User: The target is the toxin of the RelE-RelB toxin-antitoxin system: MTPGSKLYQIEYIEDVVKNDMPSLSTSAKKLIKKAIEERLMADPIGFGKPLRYSLKGHRRLRVSDYRIVYRIEAETNTVVIIAIKHRKEVYDDF

The starting nanobody, numbered sequentially rather than by an antibody scheme, is: EVQLLESGGGLVQPGGSLRLSCAASGFTVEYYAMSWVRQAPGKGPEWVSGIAGFTDVTYYADSVKGRFTISRDNSKNTLYLQMNSLRAEDTAVYYCAKTSRSNVYSLDFDYRGQGTLVTVSS

Co-folded model of the target and the binder:
Amino acid sequence: MTPGSKLYQIEYIEDVVKNDMPSLSTSAKKLIKKAIEERLMADPIGFGKPLRYSLKGHRRLRVSDYRIVYRIEAETNTVVIIAIKHRKEVYDDF
Amino acid sequence: EVQLLESGGGLVQPGGSLRLSCAASGFTVEYYAMSWVRQAPGKGPEWVSGIAGFTDVTYYADSVKGRFTISRDNSKNTLYLQMNSLRAEDTAVYYCAKTSRSNVYSLDFDYRGQGTLVTVSS
Repeated sequence: MTPGSKLYQIEYIEDVVKNDMPSLSTSAKKLIKKAIEERLMADPIGFGKPLRYSLKGHRRLRVSDYRIVYRIEAETNTVVIIAIKHRKEVYDDF
Repeated sequence: EVQLLESGGGLVQPGGSLRLSCAASGFTVEYYAMSWVRQAPGKGPEWVSGIAGFTDVTYYADSVKGRFTISRDNSKNTLYLQMNSLRAEDTAVYYCAKTSRSNVYSLDFDYRGQGTLVTVSS
């Protein structure tokens, strides 16, 4: 991912900002930042997997032991991140 | 309480450089989209530059590309704007802003500071 490329915008719901991000170790932050920049901001449809049932309309990206759940707002070209969780913190819907 | 405190403005000759700072409190700068917006005398506000939340992705208005660099220091909770090759048309009050949740380019921001004046004059 490079500056000046045509990219999706990125947004985070408040729960992610207040809870998920502060709980990440320094090494986990580095991996997740890179994944967001290189995969989700570049091609969120191609890299993420669509989810079913209670999370229908959302997608999931695996990053090492972490899962990023997001949706795409096509009108604003924005990826909205709704969760960044360790795989051990997730239940059936992830 | 959210507060944004801009500093670093002043009088500079054309071709000169300035570095603006924006000290933030009441929120963690790293996690939010942040921007610099400027307003020249008698003009409406103009978006200058933005940085996406959490990541290091940056954006610039065409009028400043190659001359200005936005950055942040997460350990100091501070946003910066390095301005090089300054021109008379860069004269404005510069504001840092915590932008709207949906768009780093937006002039529809949640909060901004009082601003810092940059005057580029020979």

Model: All structures and binding outcomes here are predictions, with no measurements behind them.

User: Binder Y105, in CDR3, rests against target Q9. Would Y105F tighten or loosen the grip?

Model: Neither, the predictions suggest. F105 keeps the contact with target Q9, so the hydroxyl seems dispensable. The starting sequence remains the working design.

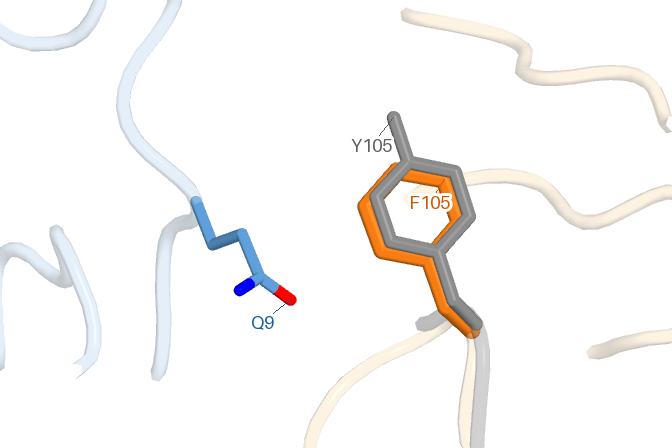
Y105F beside target Q9, with the old side chain gray, the new one orange and target residues blue. These views use one predicted model apiece and draw its polar contacts as dashes; some don't hold up in repeat predictions, and the text doesn't count them.

User: Binder R101 forms a salt bridge with target E11, which binder S102 only grazes. Is R101G+S102T enhancing, neutral or detrimental?

Model: Neutral, as modelled, so neither replacement is kept. G101 loses the bridge while T102 settles against target E11. Either the bridge matters little or the new contact offsets its loss.

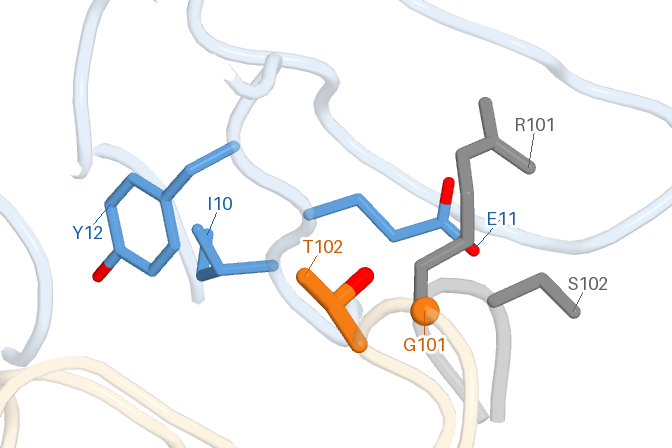
R101G+S102T near target I10, E11 and Y12, with the old binder superimposed on the new pose.

User: In CDR1, binder E30 makes salt bridges with target K29 and K33. Is E30W worth it?

Model: Not for binding; no change is expected, and E30 stays. W30 lies against target K29, and binder D56 takes up a bridge to K33, perhaps compensating. Binder T55 and V57 lose contact with target I36 and E37, respectively.

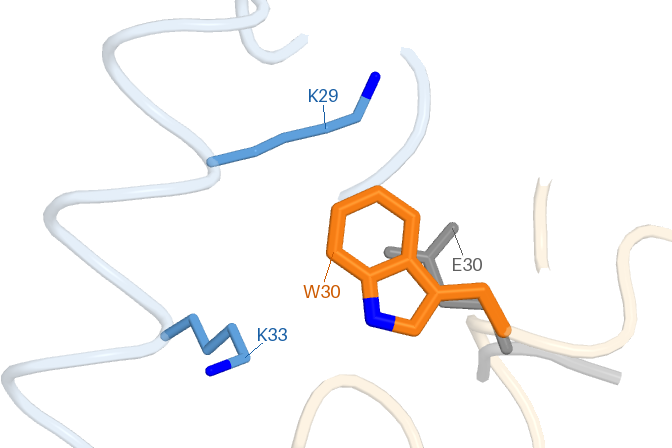
E30W beside target K29 and K33.

User: Binder Y31 touches target V17, M21 and P22 and hydrogen-bonds to K29. Binder Y32 meets target V17, R101 pairs with target E11, and F54 sits among target Y12, M21, K29, I32, K33 and I36. Does Y31L+Y32H+F54V+R101K sacrifice binding strength?

Model: Yes, predicted strength falls sharply, and the candidate is dropped. It has no reliable placement on the target. Removing aromatic rings from a largely hydrophobic patch is a plausible cause, but no single replacement can be blamed.

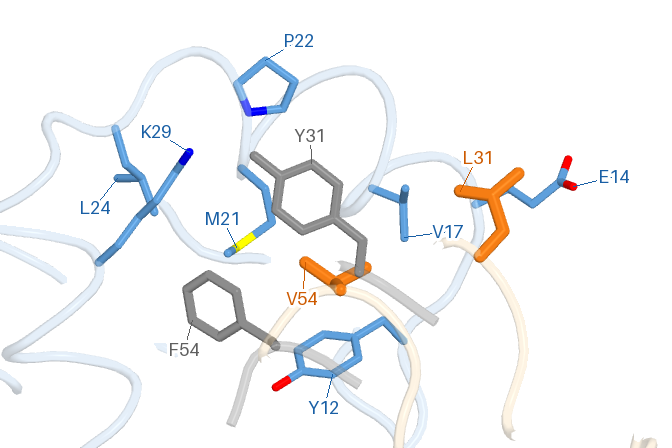
F54V and Y31L with target residues including Y12, V17, M21 and K29.

User: Flanking F54 in CDR2, binder G53 and D56 make backbone hydrogen bonds with target Y12 and E37, respectively, though D56 also puts like charges close together. Binder S102 skims target E11. Explain what G53M+F54W+D56Y+S102L does.

Model: It greatly impairs predicted binding and is discarded. No trustworthy binding arrangement emerges. Every replacement adds bulk, so crowding may outweigh any relief of charge repulsion.

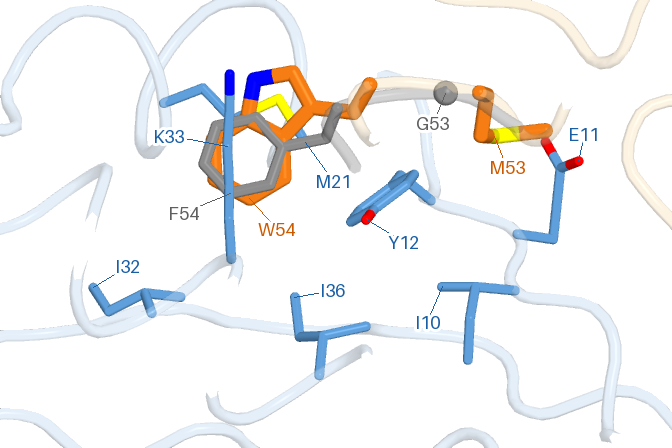
F54W and G53M with target residues including Y12, M21, I32 and I36.

User: Binder T55 leans on target I36 and E37. Would T55I tighten or loosen the grip?

Model: Tighten it, by prediction. I55 keeps both contacts and adds target I10 and K33. Isoleucine retains threonine's branching near the backbone but is larger and nonpolar, which probably suits this spot between the target's strand and helix. T55I enters the working design.

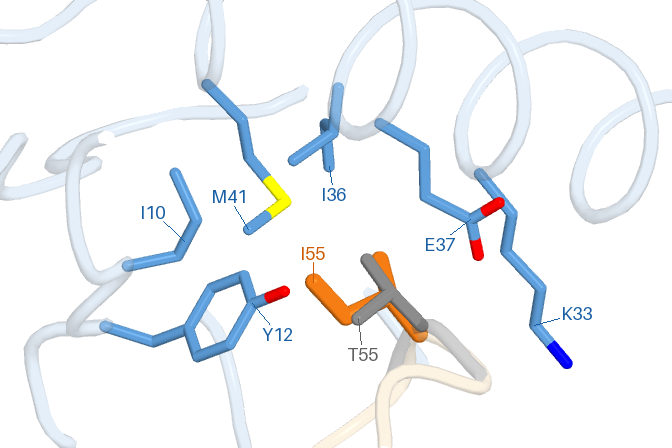
T55I among target I10, Y12, K33, I36, E37 and M41.

User: Binder Y32 contacts target V17. How would you classify Y32Q?

Model: Neutral for predicted affinity, so Y32 stays. Q32 hardly reaches target V17, and binder Y31 shifts its packing from target V17 to K29. Binder F54 gains target L24 and binder I55 gains target M41, so small adjustments may absorb the loss.

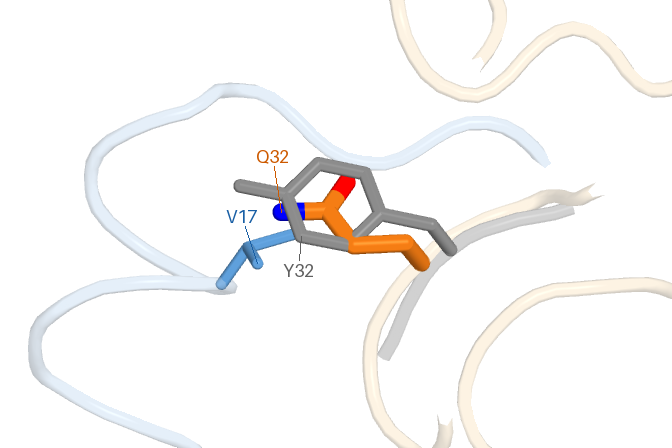
Y32Q beside target V17.

User: Binder E30 pairs with target K29 and K33, Y31 covers target V17, M21 and P22, G53 bonds to target Y12, and F54 fills the neighbouring hydrophobic patch. Is E30K+Y31F+G53L+F54Q worth trying?

Model: Probably not; binding is predicted to fall steeply, and the working design stands. The candidate cannot be placed with confidence. Lysine facing lysines, a lost hydroxyl, added bulk and a polar group in the hydrophobic patch could each contribute.

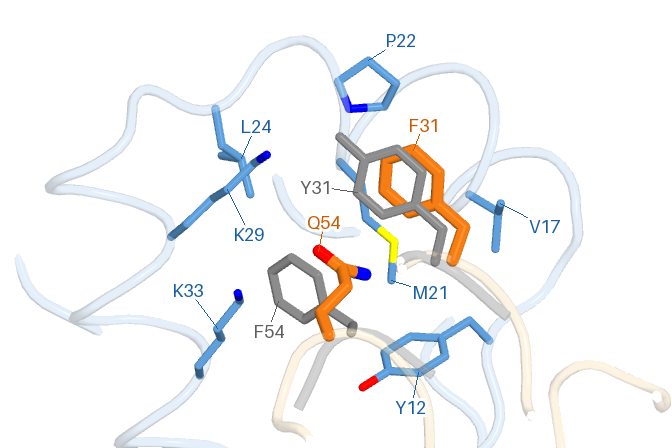
F54Q and Y31F superimposed on the earlier design's pose, near target Y12, V17, M21 and K29.

User: Binder G53 bonds through the backbone to target Y12, and F54 spans target Y12 and the helical face from M21 to I36. Does G53F+F54M sacrifice strength?

Model: Yes, the predicted loss is large, so both are set aside. The binder sits differently, with F53 against target K33, I36 and E37, and M54 against target M21, K29, I32 and K33. Neither holds target Y12, suggesting that the loop cannot fit this pair in its former position.

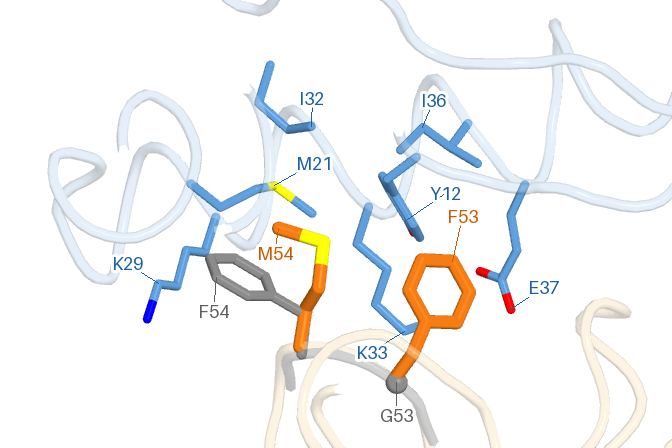
G53F+F54M near target Y12, M21, K33 and I36, with the old binder superimposed on the new pose.

User: Binder Y31 lies over target V17, M21 and P22 and hydrogen-bonds to K29, while binder S102 brushes target Q9 and E11. Explain what Y31W+S102K does.

Model: It severely impairs modelled binding and is not kept. W31 retains the nonpolar contacts but loses the hydrogen bond, and K102 finds no lasting partner. The missing bond, the larger ring or the lysine could be responsible.

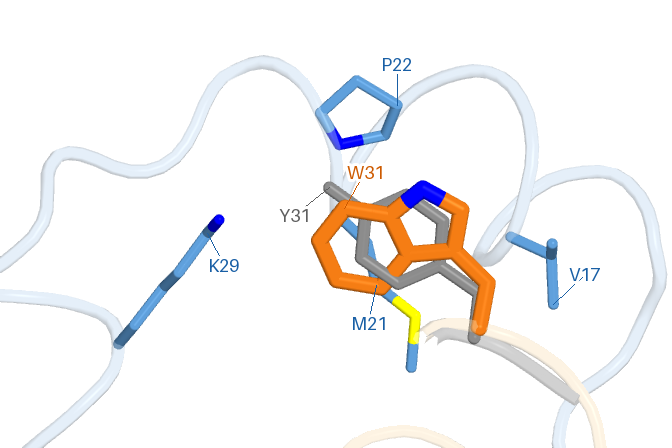
Y31W with target V17, M21, P22 and K29.

User: Starting from those same contacts, would Y31V+S102K tighten or loosen the grip?

Model: Loosen it, according to the prediction, so the working design is unchanged. V31 touches target V17 and M21 but loses P22 and the bond to K29, while binder K102 just reaches target E11. Since this candidate and the previous one share S102K, valine seems better tolerated than tryptophan, which the contacts do not explain. The lysine's own effect is unknown.

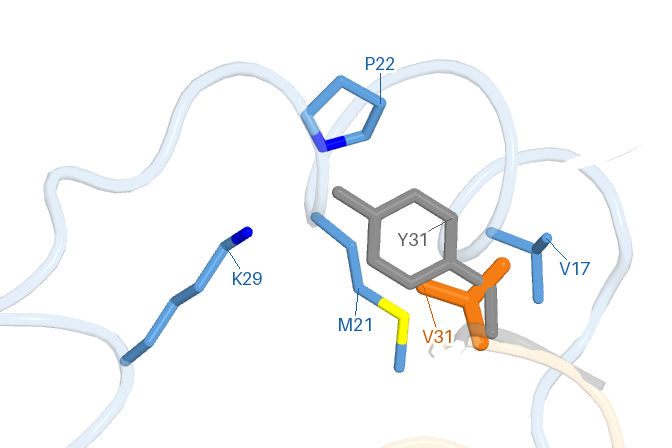
Y31V with target V17, M21, P22 and K29.

User: Binder G53 has its backbone bond to target Y12, while binder T99, N103 and L107 make no consistent target contact. Classify G53A+T99H+N103L+L107F.

Model: Enhancing, as computed, and all four join the working design. A53 nestles against target Y12 and L103 against target Q9 and E11, while H99 and F107 remain unengaged. Binder S102 now touches target Y12 and hydrogen-bonds to its backbone, and binder E30 adds packing against target K29. Fuller coverage of the strand may explain the gain, though no replacement is tested alone.

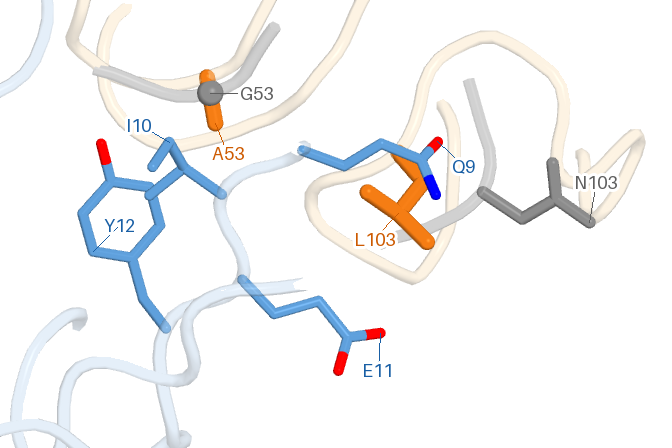
N103L and G53A along target Q9, I10, E11 and Y12.

User: Binder S100 has no regular partner on the target, and R101 now only grazes target E11. Is S100R+R101G worth it?

Model: Probably, yes. A gain in binding is predicted, and both are carried forward. Neither new residue steadily touches the target, and binder S102 loses its packing against target E11, so the contacts do not explain the result. A change in CDR3 shape is one possibility.

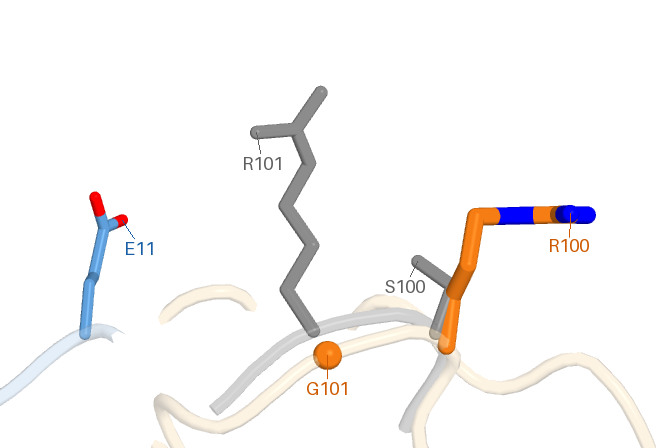
S100R+R101G near target E11.

User: Binder I55 touches target I10, K33, I36 and E37. Does I55M sacrifice strength?

Model: Yes, a great deal in the prediction, so I55 stays. M55 keeps target I10, I36 and E37 but trades K33 for M41, and binder V57 gains contact with target E37. Being hydrophobic is apparently not enough: compact, branched isoleucine may fit better than long, flexible methionine.

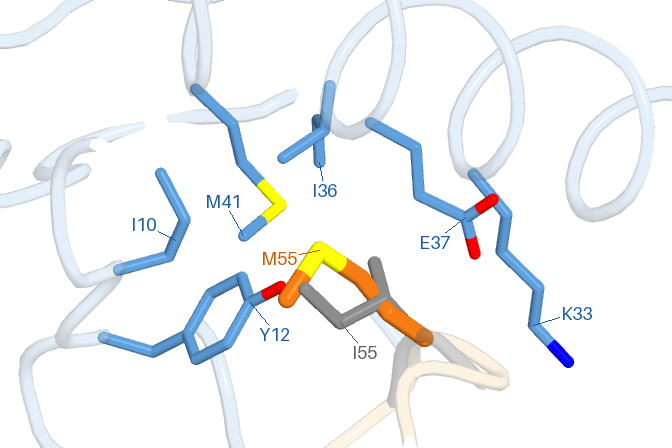
I55M among target I10, Y12, K33, I36, E37 and M41.

User: Binder I55 has those same neighbours, and Y31 combines its ring contacts with a hydrogen bond to target K29. Explain what Y31F+I55D does.

Model: It sharply impairs predicted binding and is dropped. No dependable complex emerges. F31 lacks the bonding hydroxyl, and D55 would bring negative charge beside the target's nonpolar I10 and I36 and acidic E37. Either or both could matter.

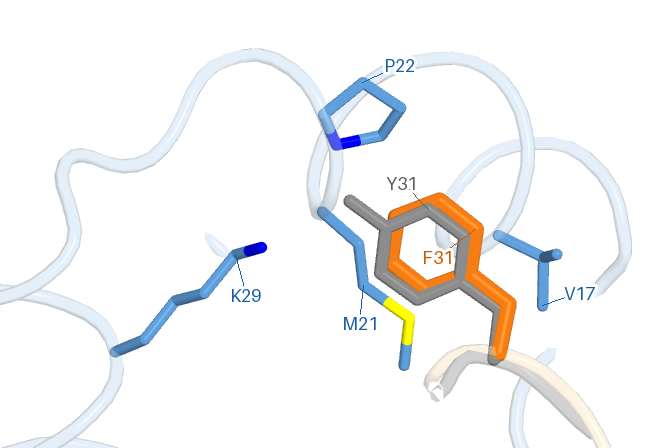
Y31F superimposed on the earlier design's pose, near target V17, M21, P22 and K29.

User: Binder F54 contacts target Y12, M21, K29, K33 and I36, with a backbone hydrogen bond to K33. Binder I55 meets target I10, K33, I36 and E37. Would F54W+I55Y tighten or loosen the grip?

Model: Loosen it greatly, as modelled, and neither is kept. The binder's position is too uncertain to assign contacts. Two enlarged neighbours may simply overfill the site.

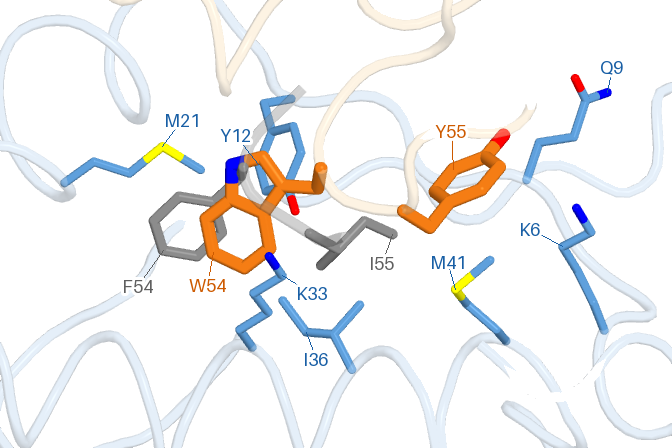
F54W+I55Y with target residues including Y12, M21, K33, I36 and M41.

User: Which design comes out best, and what does this target want from a binder?

Model: The best carries G53A+T55I+T99H+S100R+R101G+N103L+L107F. It is predicted to bind far better than the start, with a confidently modelled interface: EVQLLESGGGLVQPGGSLRLSCAASGFTVEYYAMSWVRQAPGKGPEWVSGIAAFIDVTYYADSVKGRFTISRDNSKNTLYLQMNSLRAEDTAVYYCAKHRGSLVYSFDFDYRGQGTLVTVSS

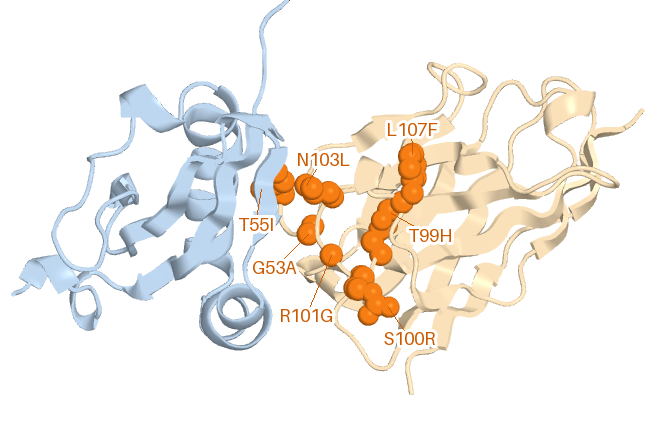
The whole final complex, with the target pale blue, the binder pale orange and side chains that differ from the start as orange spheres.

The predictions favor a closely fitted hydrophobic CDR2. Binder F54 lies among target Y12, M21, K29, K33 and I36, branched I55 reaches target I10 and I36, and small A53 meets target Y12. The evidence is clearest at binder position 55, where single replacements put isoleucine above threonine and far above methionine.

In CDR1 they favor keeping Y31, with its ring on target V17, M21 and P22 and its hydrogen bond to K29, although it is only ever replaced in combinations. In CDR3 they favor small, polar S102 and nonpolar L103 along the target strand from Q9 to Y12, together with the binder's R100 and G101. Binder E30, Y32 and Y105 each tolerate a replacement, and the starting salt bridges appear individually expendable.

The changes to avoid are those accompanying predicted losses, mostly in combinations: bulk at binder position 53, replacing F54 or Y31, lysine at 102, and long, charged or aromatic side chains at 55.